Designing a nanobody against a C-type lysozyme inhibitor domain-containing protein

The target is a C-type lysozyme inhibitor domain-containing protein from Bacteroidota.

Target sequence: MFASVASAQLSPKGADKDKHGCKGSAGYTFSVIKNDCVRIFEEKIQLKEVDNKKSYISNAAVILSEDGKKAEIFLPSSDGSLVLDKLASKKAVVYKKGQYTLTKNKNAYTLKLANKVVFKS

Starting nanobody, numbered sequentially along its chain: EVQLVESGGGLVQPGGSLTLSCAASGFTFPIGLMAWYRQAPGKKRELVAGVFLDGDTTYMDSVKGRFTISRDNAKNSVYLQMNSLRAEDTAVYYCAATPLRNLLRYYWGQGTLVTVSS

In silico complex, binder last:
């Protein structure tokens, strides 16, 4: 295997590193909030899909910004991540972007798509 | 049919050792992550150790230096050598595997119980 010689211009996309330099074969993907490559299965906040497949369970992972004002979600159905902004409400901790709503209640998380719960911790 | 079958659990005294094994079958795609998770009663399932197709490993802090994960890609098997076991290591241990191209899609085994008690 001589991938090193062809890597400058002709490296296969997704074969060794993504456009952010993250090595997918070692489990790395890019985090916008951390501005770095992370291994998403090591992240503390993991949500399970509520409609399970029989042979596997899909997860969503969440990274919160240090100031708590943003939540980055990683979905099994999408490449990359989505960054949600915290709403100004004082009654609940809620992050939103488009039709996605992430609600935090103490240490429990619920992710909704268009008002339907799709993942929860 | 995808299957993950764990073995090696049991009762052991504090300070003792166990080796967990997991054999994966029925996968028609490359397996990226093979990992061991554990779940104690009333607690969330947590990652103990993982190993990727290229041999790179990760461990939770509390098991570093005591547990060693290894993988045999020819047999699609993953092993967890557990040394210097403590009471807090008591849990059901689950084998997990994810496709190389989707590390959020988890296939799980049925679990094997490890009890560390005098």

All structures and effects on binding described here are computed predictions, not measurements.

1. Do L33F and T58K make the starting nanobody a better predicted binder? No, a worse one. In CDR1, position 33 rests against target F41 as either leucine or phenylalanine. In CDR2, T58 touches target F41 and hydrogen-bonds to target E42, whereas lysine trades these contacts for a salt bridge with E42. The changes arrive together, so neither can take the blame alone. The starting design remains the baseline, the best design so far.

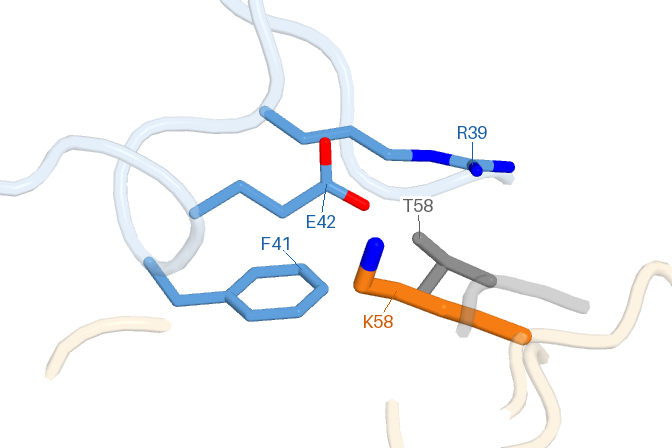
T58K beside target R39, F41 and E42, with the old side chain in gray, the new one in orange and the target's residues in blue. Only one of the repeated predictions is pictured each time, with dashes for its possible hydrogen bonds; a bond that most other predictions lack is treated as absent in the text.

2. Could L33F alone give the binder a tighter hold on the target? No, the predicted hold is far looser. Both side chains meet target F41, so the contacts do not explain the drop. Aromatic rings often stack well, but placing one near another is no guarantee of a gain. The baseline keeps L33.

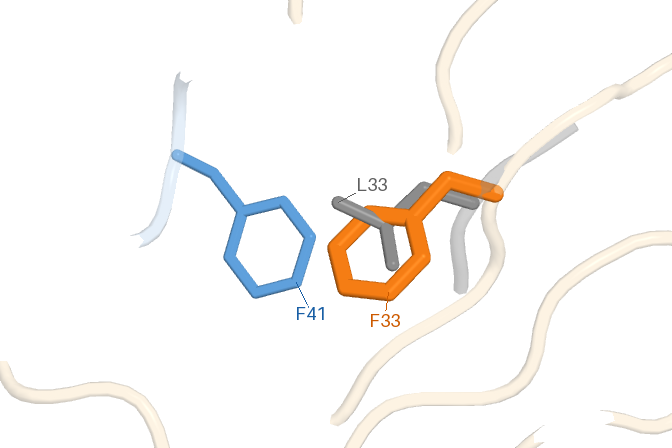
L33F next to target F41.

3. Does the Y106W design outperform the baseline at binding? No, they are predicted to perform alike. This CDR3 residue keeps its backbone hydrogen bond with the backbone of target I57, while its side-chain contact moves from target N59 to F41. Nearby, binder L103 gains target F41 and binder L104 gains target A60, but binder Y107 loses target S55. The gains and losses may cancel, and the baseline stays as it is.

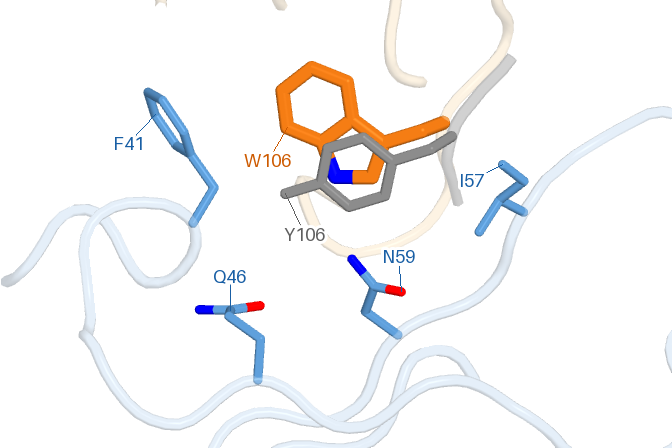
Y106W among target F41, Q46, I57 and N59.

4. Which way does the predicted affinity move with L33F and N102H? Sharply downward. Position 33 still touches target F41. In CDR3, N102 hydrogen-bonds to the backbone of target P76, while histidine finds no lasting partner. Since L33F alone already costs a great deal on this baseline, the price of losing that bond is unclear. Neither change is kept.

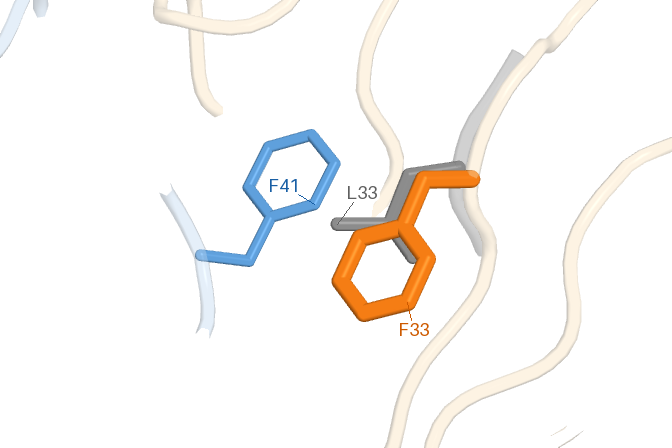
The L33F change of this design, with target F41.

5. Is Y107M beneficial, detrimental or neutral for predicted binding? Detrimental. The CDR3 tyrosine lies against target S55 and Y56, and methionine reaches only Y56. Design 3 loses the S55 contact without a net penalty, so that loss may not be the whole story. Perhaps a flat ring fits target Y56 better than a flexible chain does. The baseline keeps Y107.

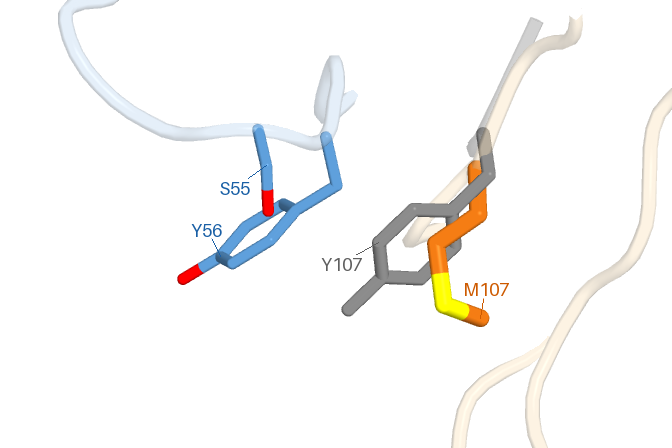
Y107M alongside target S55 and Y56.

6. Does the design with T58I and L100R bind more tightly than the baseline? No, it is predicted to bind less tightly. Isoleucine at 58 touches target R39 and F41 but lacks the hydroxyl that lets threonine bond to target E42. In CDR3, L100 only grazes target G24 and S25, and arginine makes no stable contact. The missing polar bond is a plausible cause, though the two changes cannot be separated. Both are dropped.

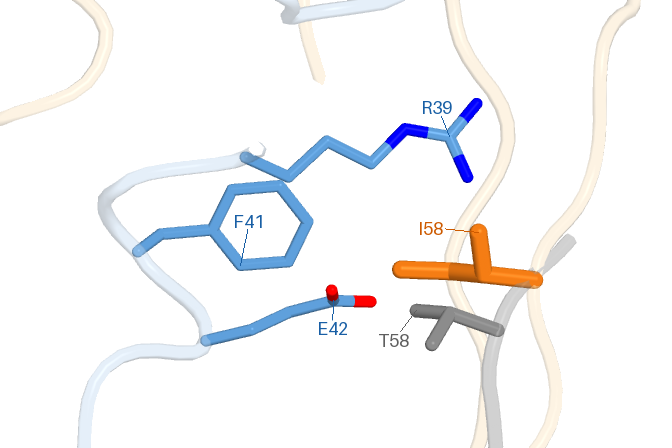
T58I with target R39, F41 and E42.

7. Do R105I and Y106W make this nanobody a better binder? Yes, they are predicted to. In CDR3, R105 touches only target Y56, while isoleucine nestles against target Y56, S58 and P76. Binder W106 keeps the backbone bond to target I57 and, along with binder L103, reaches target F41. CDR2 adjusts too: its L53 and D54 engage target S25, while its T58 loses the hydrogen bond to target E42. Because Y106W alone is neutral, the gain seems to need R105I, by itself or with the tryptophan, perhaps because a compact nonpolar side chain suits the rings of target Y56 and P76. This design becomes the baseline.

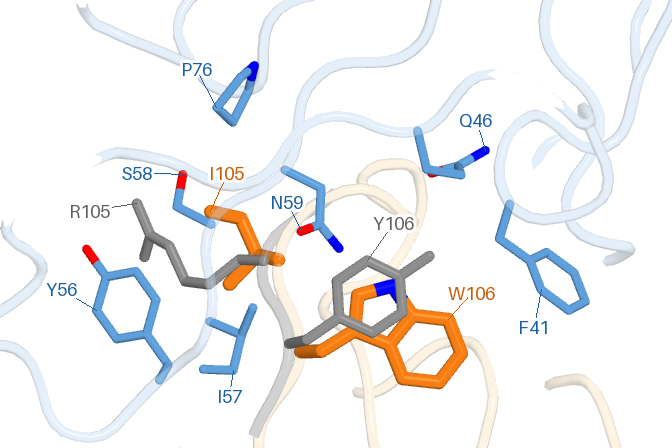
R105I and Y106W with target F41, Y56, I57, S58, N59 and P76.

8. Could L103V and Y107I tighten the binder's hold? No, the modelled hold loosens. In CDR3, L103 spans target G27 and F41, whereas the shorter valine meets target I40 and F41. Isoleucine at 107 only brushes target Y56, against which the tyrosine sits. Binder L53 and D54 also lose contacts with target S25. The result agrees with a preference for a ring at 107, but either change could be responsible, and neither is kept.

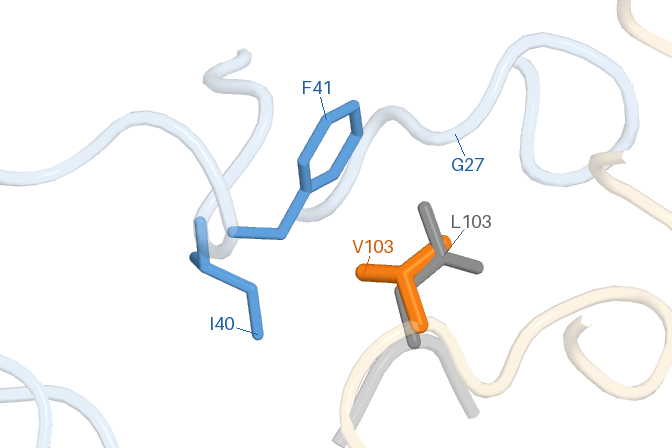
L103V near target G27, I40 and F41.

9. Does L33F, made on the current baseline, outperform it at binding? No, the two perform alike in the prediction. Position 33 contacts target F41 before and after, just as in design 2, yet the large penalty is gone. The effect of L33F evidently depends on the changes at binder positions 105 and 106, although its own contacts do not show why. L33 stays.

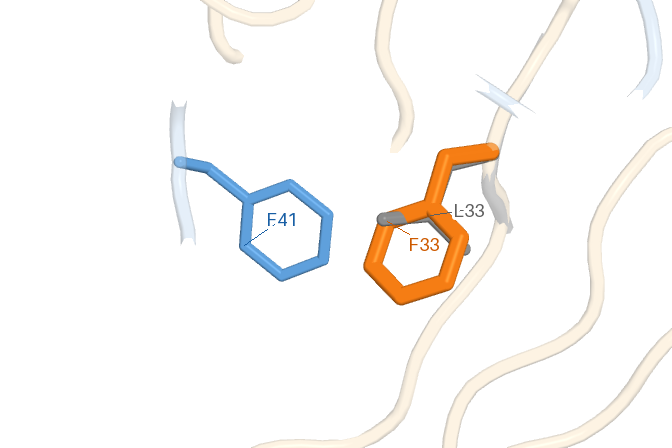
L33F and its target neighbor F41.

10. In which direction do F52W and Y107L move the expected affinity? Far downward. In the baseline, F52 of CDR2 sits against target A26, G27, R39 and F41, and binder Y107 leans on target Y56. With both replaced, the nanobody cannot be placed reliably on the target, so there are no new contacts to interpret. Extra bulk at 52, the missing ring at 107, or both may be at fault. The baseline is unchanged.

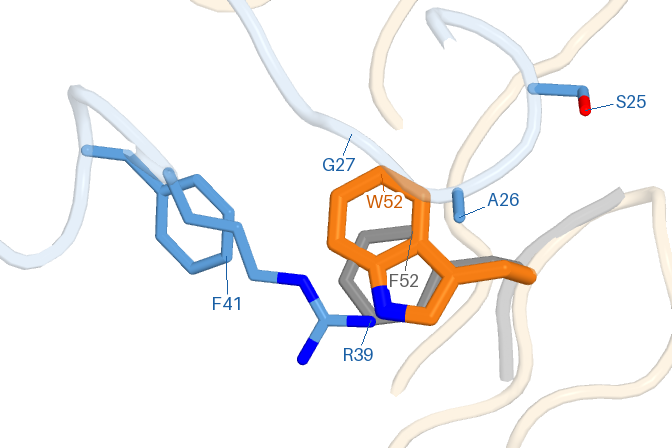
F52W with target S25, A26, G27, R39 and F41.

11. Is the pair D54S and D56R beneficial, detrimental or neutral? Detrimental to computed binding. These CDR2 aspartates form salt bridges, D54 with target K23 and D56 with target R39. Serine at 54 still hydrogen-bonds to the backbone of target S25 but gives up the bridge to K23, and arginine at 56 brings a positive charge close to R39. Lost attraction and added repulsion at this basic patch probably account for the decline. Both changes are discarded.

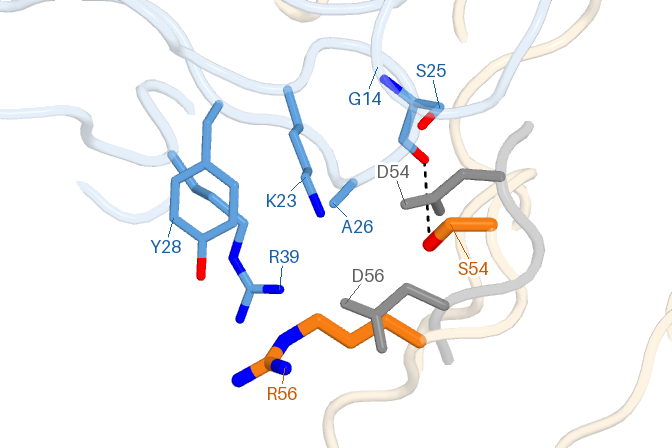
D54S and D56R near target K23, S25, A26 and R39.

12. Does the T58K design bind the target more tightly than the baseline does? Yes, more tightly, as modelled. On this baseline T58 has no consistent partner, while the longer, positive lysine lies against target E42 and forms a salt bridge with it. Unlike in design 1, the lysine displaces no existing bond and comes without L33F, either of which could explain the different result. T58K joins the baseline.

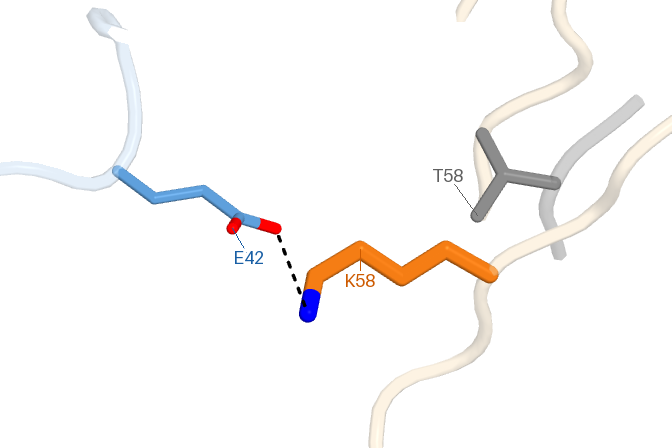
T58K beside target E42.

13. Do F52T and I105M make for a better binder? No, the prediction is a far worse one. Threonine at 52 touches target A26 and hydrogen-bonds to the backbone of target S25, but loses the ring's contacts with target G27, R39 and F41. Methionine at 105 keeps target Y56 and loses P76. The bridge from binder K58 to target E42 also disappears. Poorer nonpolar packing is a likely cause, with each change's share unknown. Neither is carried forward.

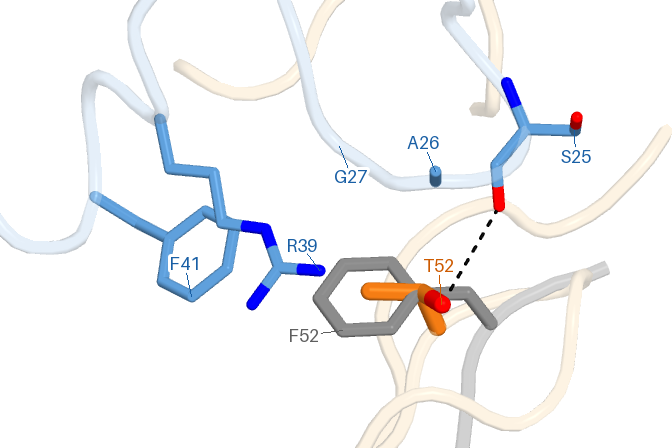
F52T among target S25, A26, G27, R39 and F41.

14. Could L33Q and R101K give the nanobody a firmer hold? No, a looser one is expected. Glutamine at 33 still meets target F41, but sets a polar amide where leucine offers a nonpolar surface. In CDR3, R101 touches target G24, while lysine settles on nothing. Binder L53 also loses its backbone bond with target S25, and binder D54 switches its salt bridge from target K23 to R39. Either change might unsettle these contacts, and the baseline stands.

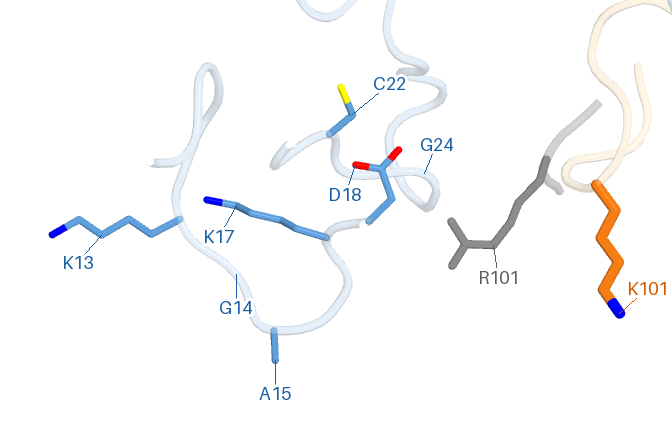
R101K near target K13, G14, A15, K17, D18, C22 and G24.

15. Does the design with D56S and N102R outperform the baseline at binding? Yes, it is predicted to. At 56, the salt bridge with target R39 becomes a hydrogen bond from serine, without the like-charge pairing seen in design 11. At 102, a hydrogen bond to the backbone of target P76 gives way to a salt bridge with target D79. The new charge pair may drive the gain, but neither change is tested alone. Both enter the baseline.

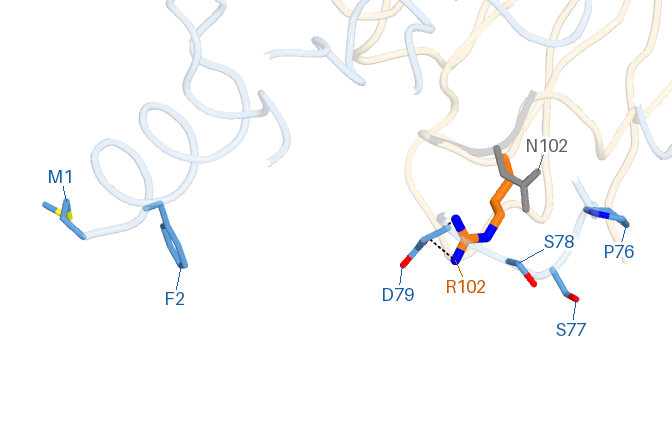
N102R beside target P76, S77, S78 and D79.

16. Where does the predicted affinity go with F52W alone? Downward. Tryptophan touches target A26, G27, R39 and F41, just as phenylalanine does, but binder L103 shifts from target F41 to T29. The larger ring may crowd a site that phenylalanine already fills well. The baseline keeps F52.

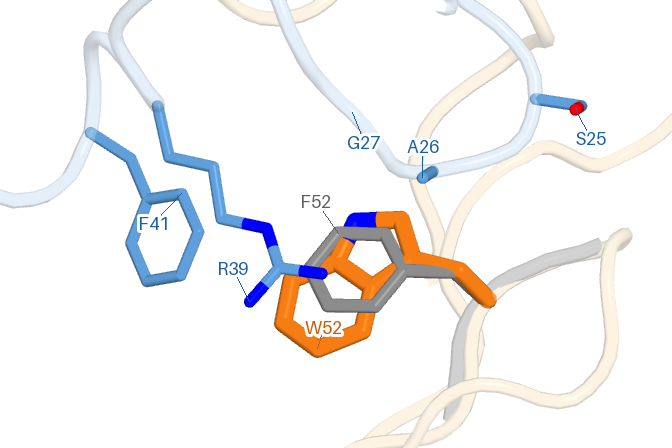
F52W surrounded by target S25, A26, G27, R39 and F41.

The best design overall is design 15, which carries D56S, T58K, N102R, R105I and Y106W. It is predicted to bind far better than the starting nanobody, and its interface is modelled with confidence.

Final sequence: EVQLVESGGGLVQPGGSLTLSCAASGFTFPIGLMAWYRQAPGKKRELVAGVFLDGSTKYMDSVKGRFTISRDNAKNSVYLQMNSLRAEDTAVYYCAATPLRRLLIWYWGQGTLVTVSS

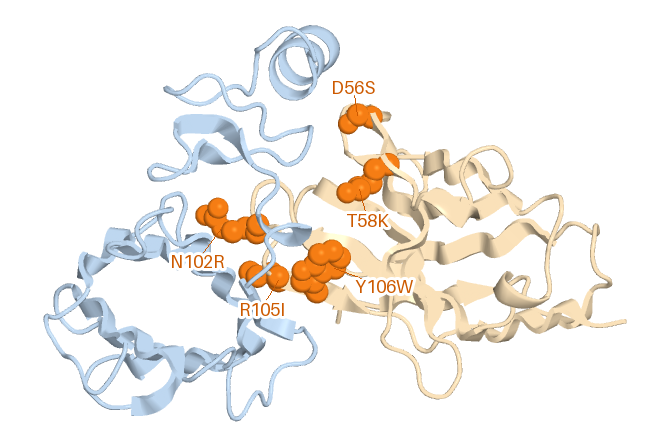
The whole final complex, with the target in pale blue, the binder in pale orange and the side chains that differ from the start as orange spheres.

The predictions favor a binder that surrounds target F41 with nonpolar side chains, here L33, F52, L103 and W106. Binder L104, never varied, lies among target I40, N59 to A61 and F74 to P76. Target Y56 appears best served by a branched nonpolar residue at binder position 105, which also reaches target P76, and by tyrosine at 107. Backbone hydrogen bonds tie binder L104 and W106 to target N59 and I57, and binder L53 and D54 to target S25.

Around this core, the predictions favor complementary polar partners: lysine at binder position 58 for target E42, arginine at 102 for target D79, aspartate at 54 for target K23, and a hydrogen-bond acceptor such as serine at 56 for target R39. Binder R101 adds a hydrogen bond to the backbone of target D16. Of these, only K58 is supported by a change made alone.

They disfavor enlarging F52 to tryptophan or replacing Y107 with methionine, and phenylalanine at 33 is neutral at best. On the weaker evidence of paired changes, they also argue against a small polar residue at 52, other aliphatic residues at 107 and a positive charge at 56 facing target R39.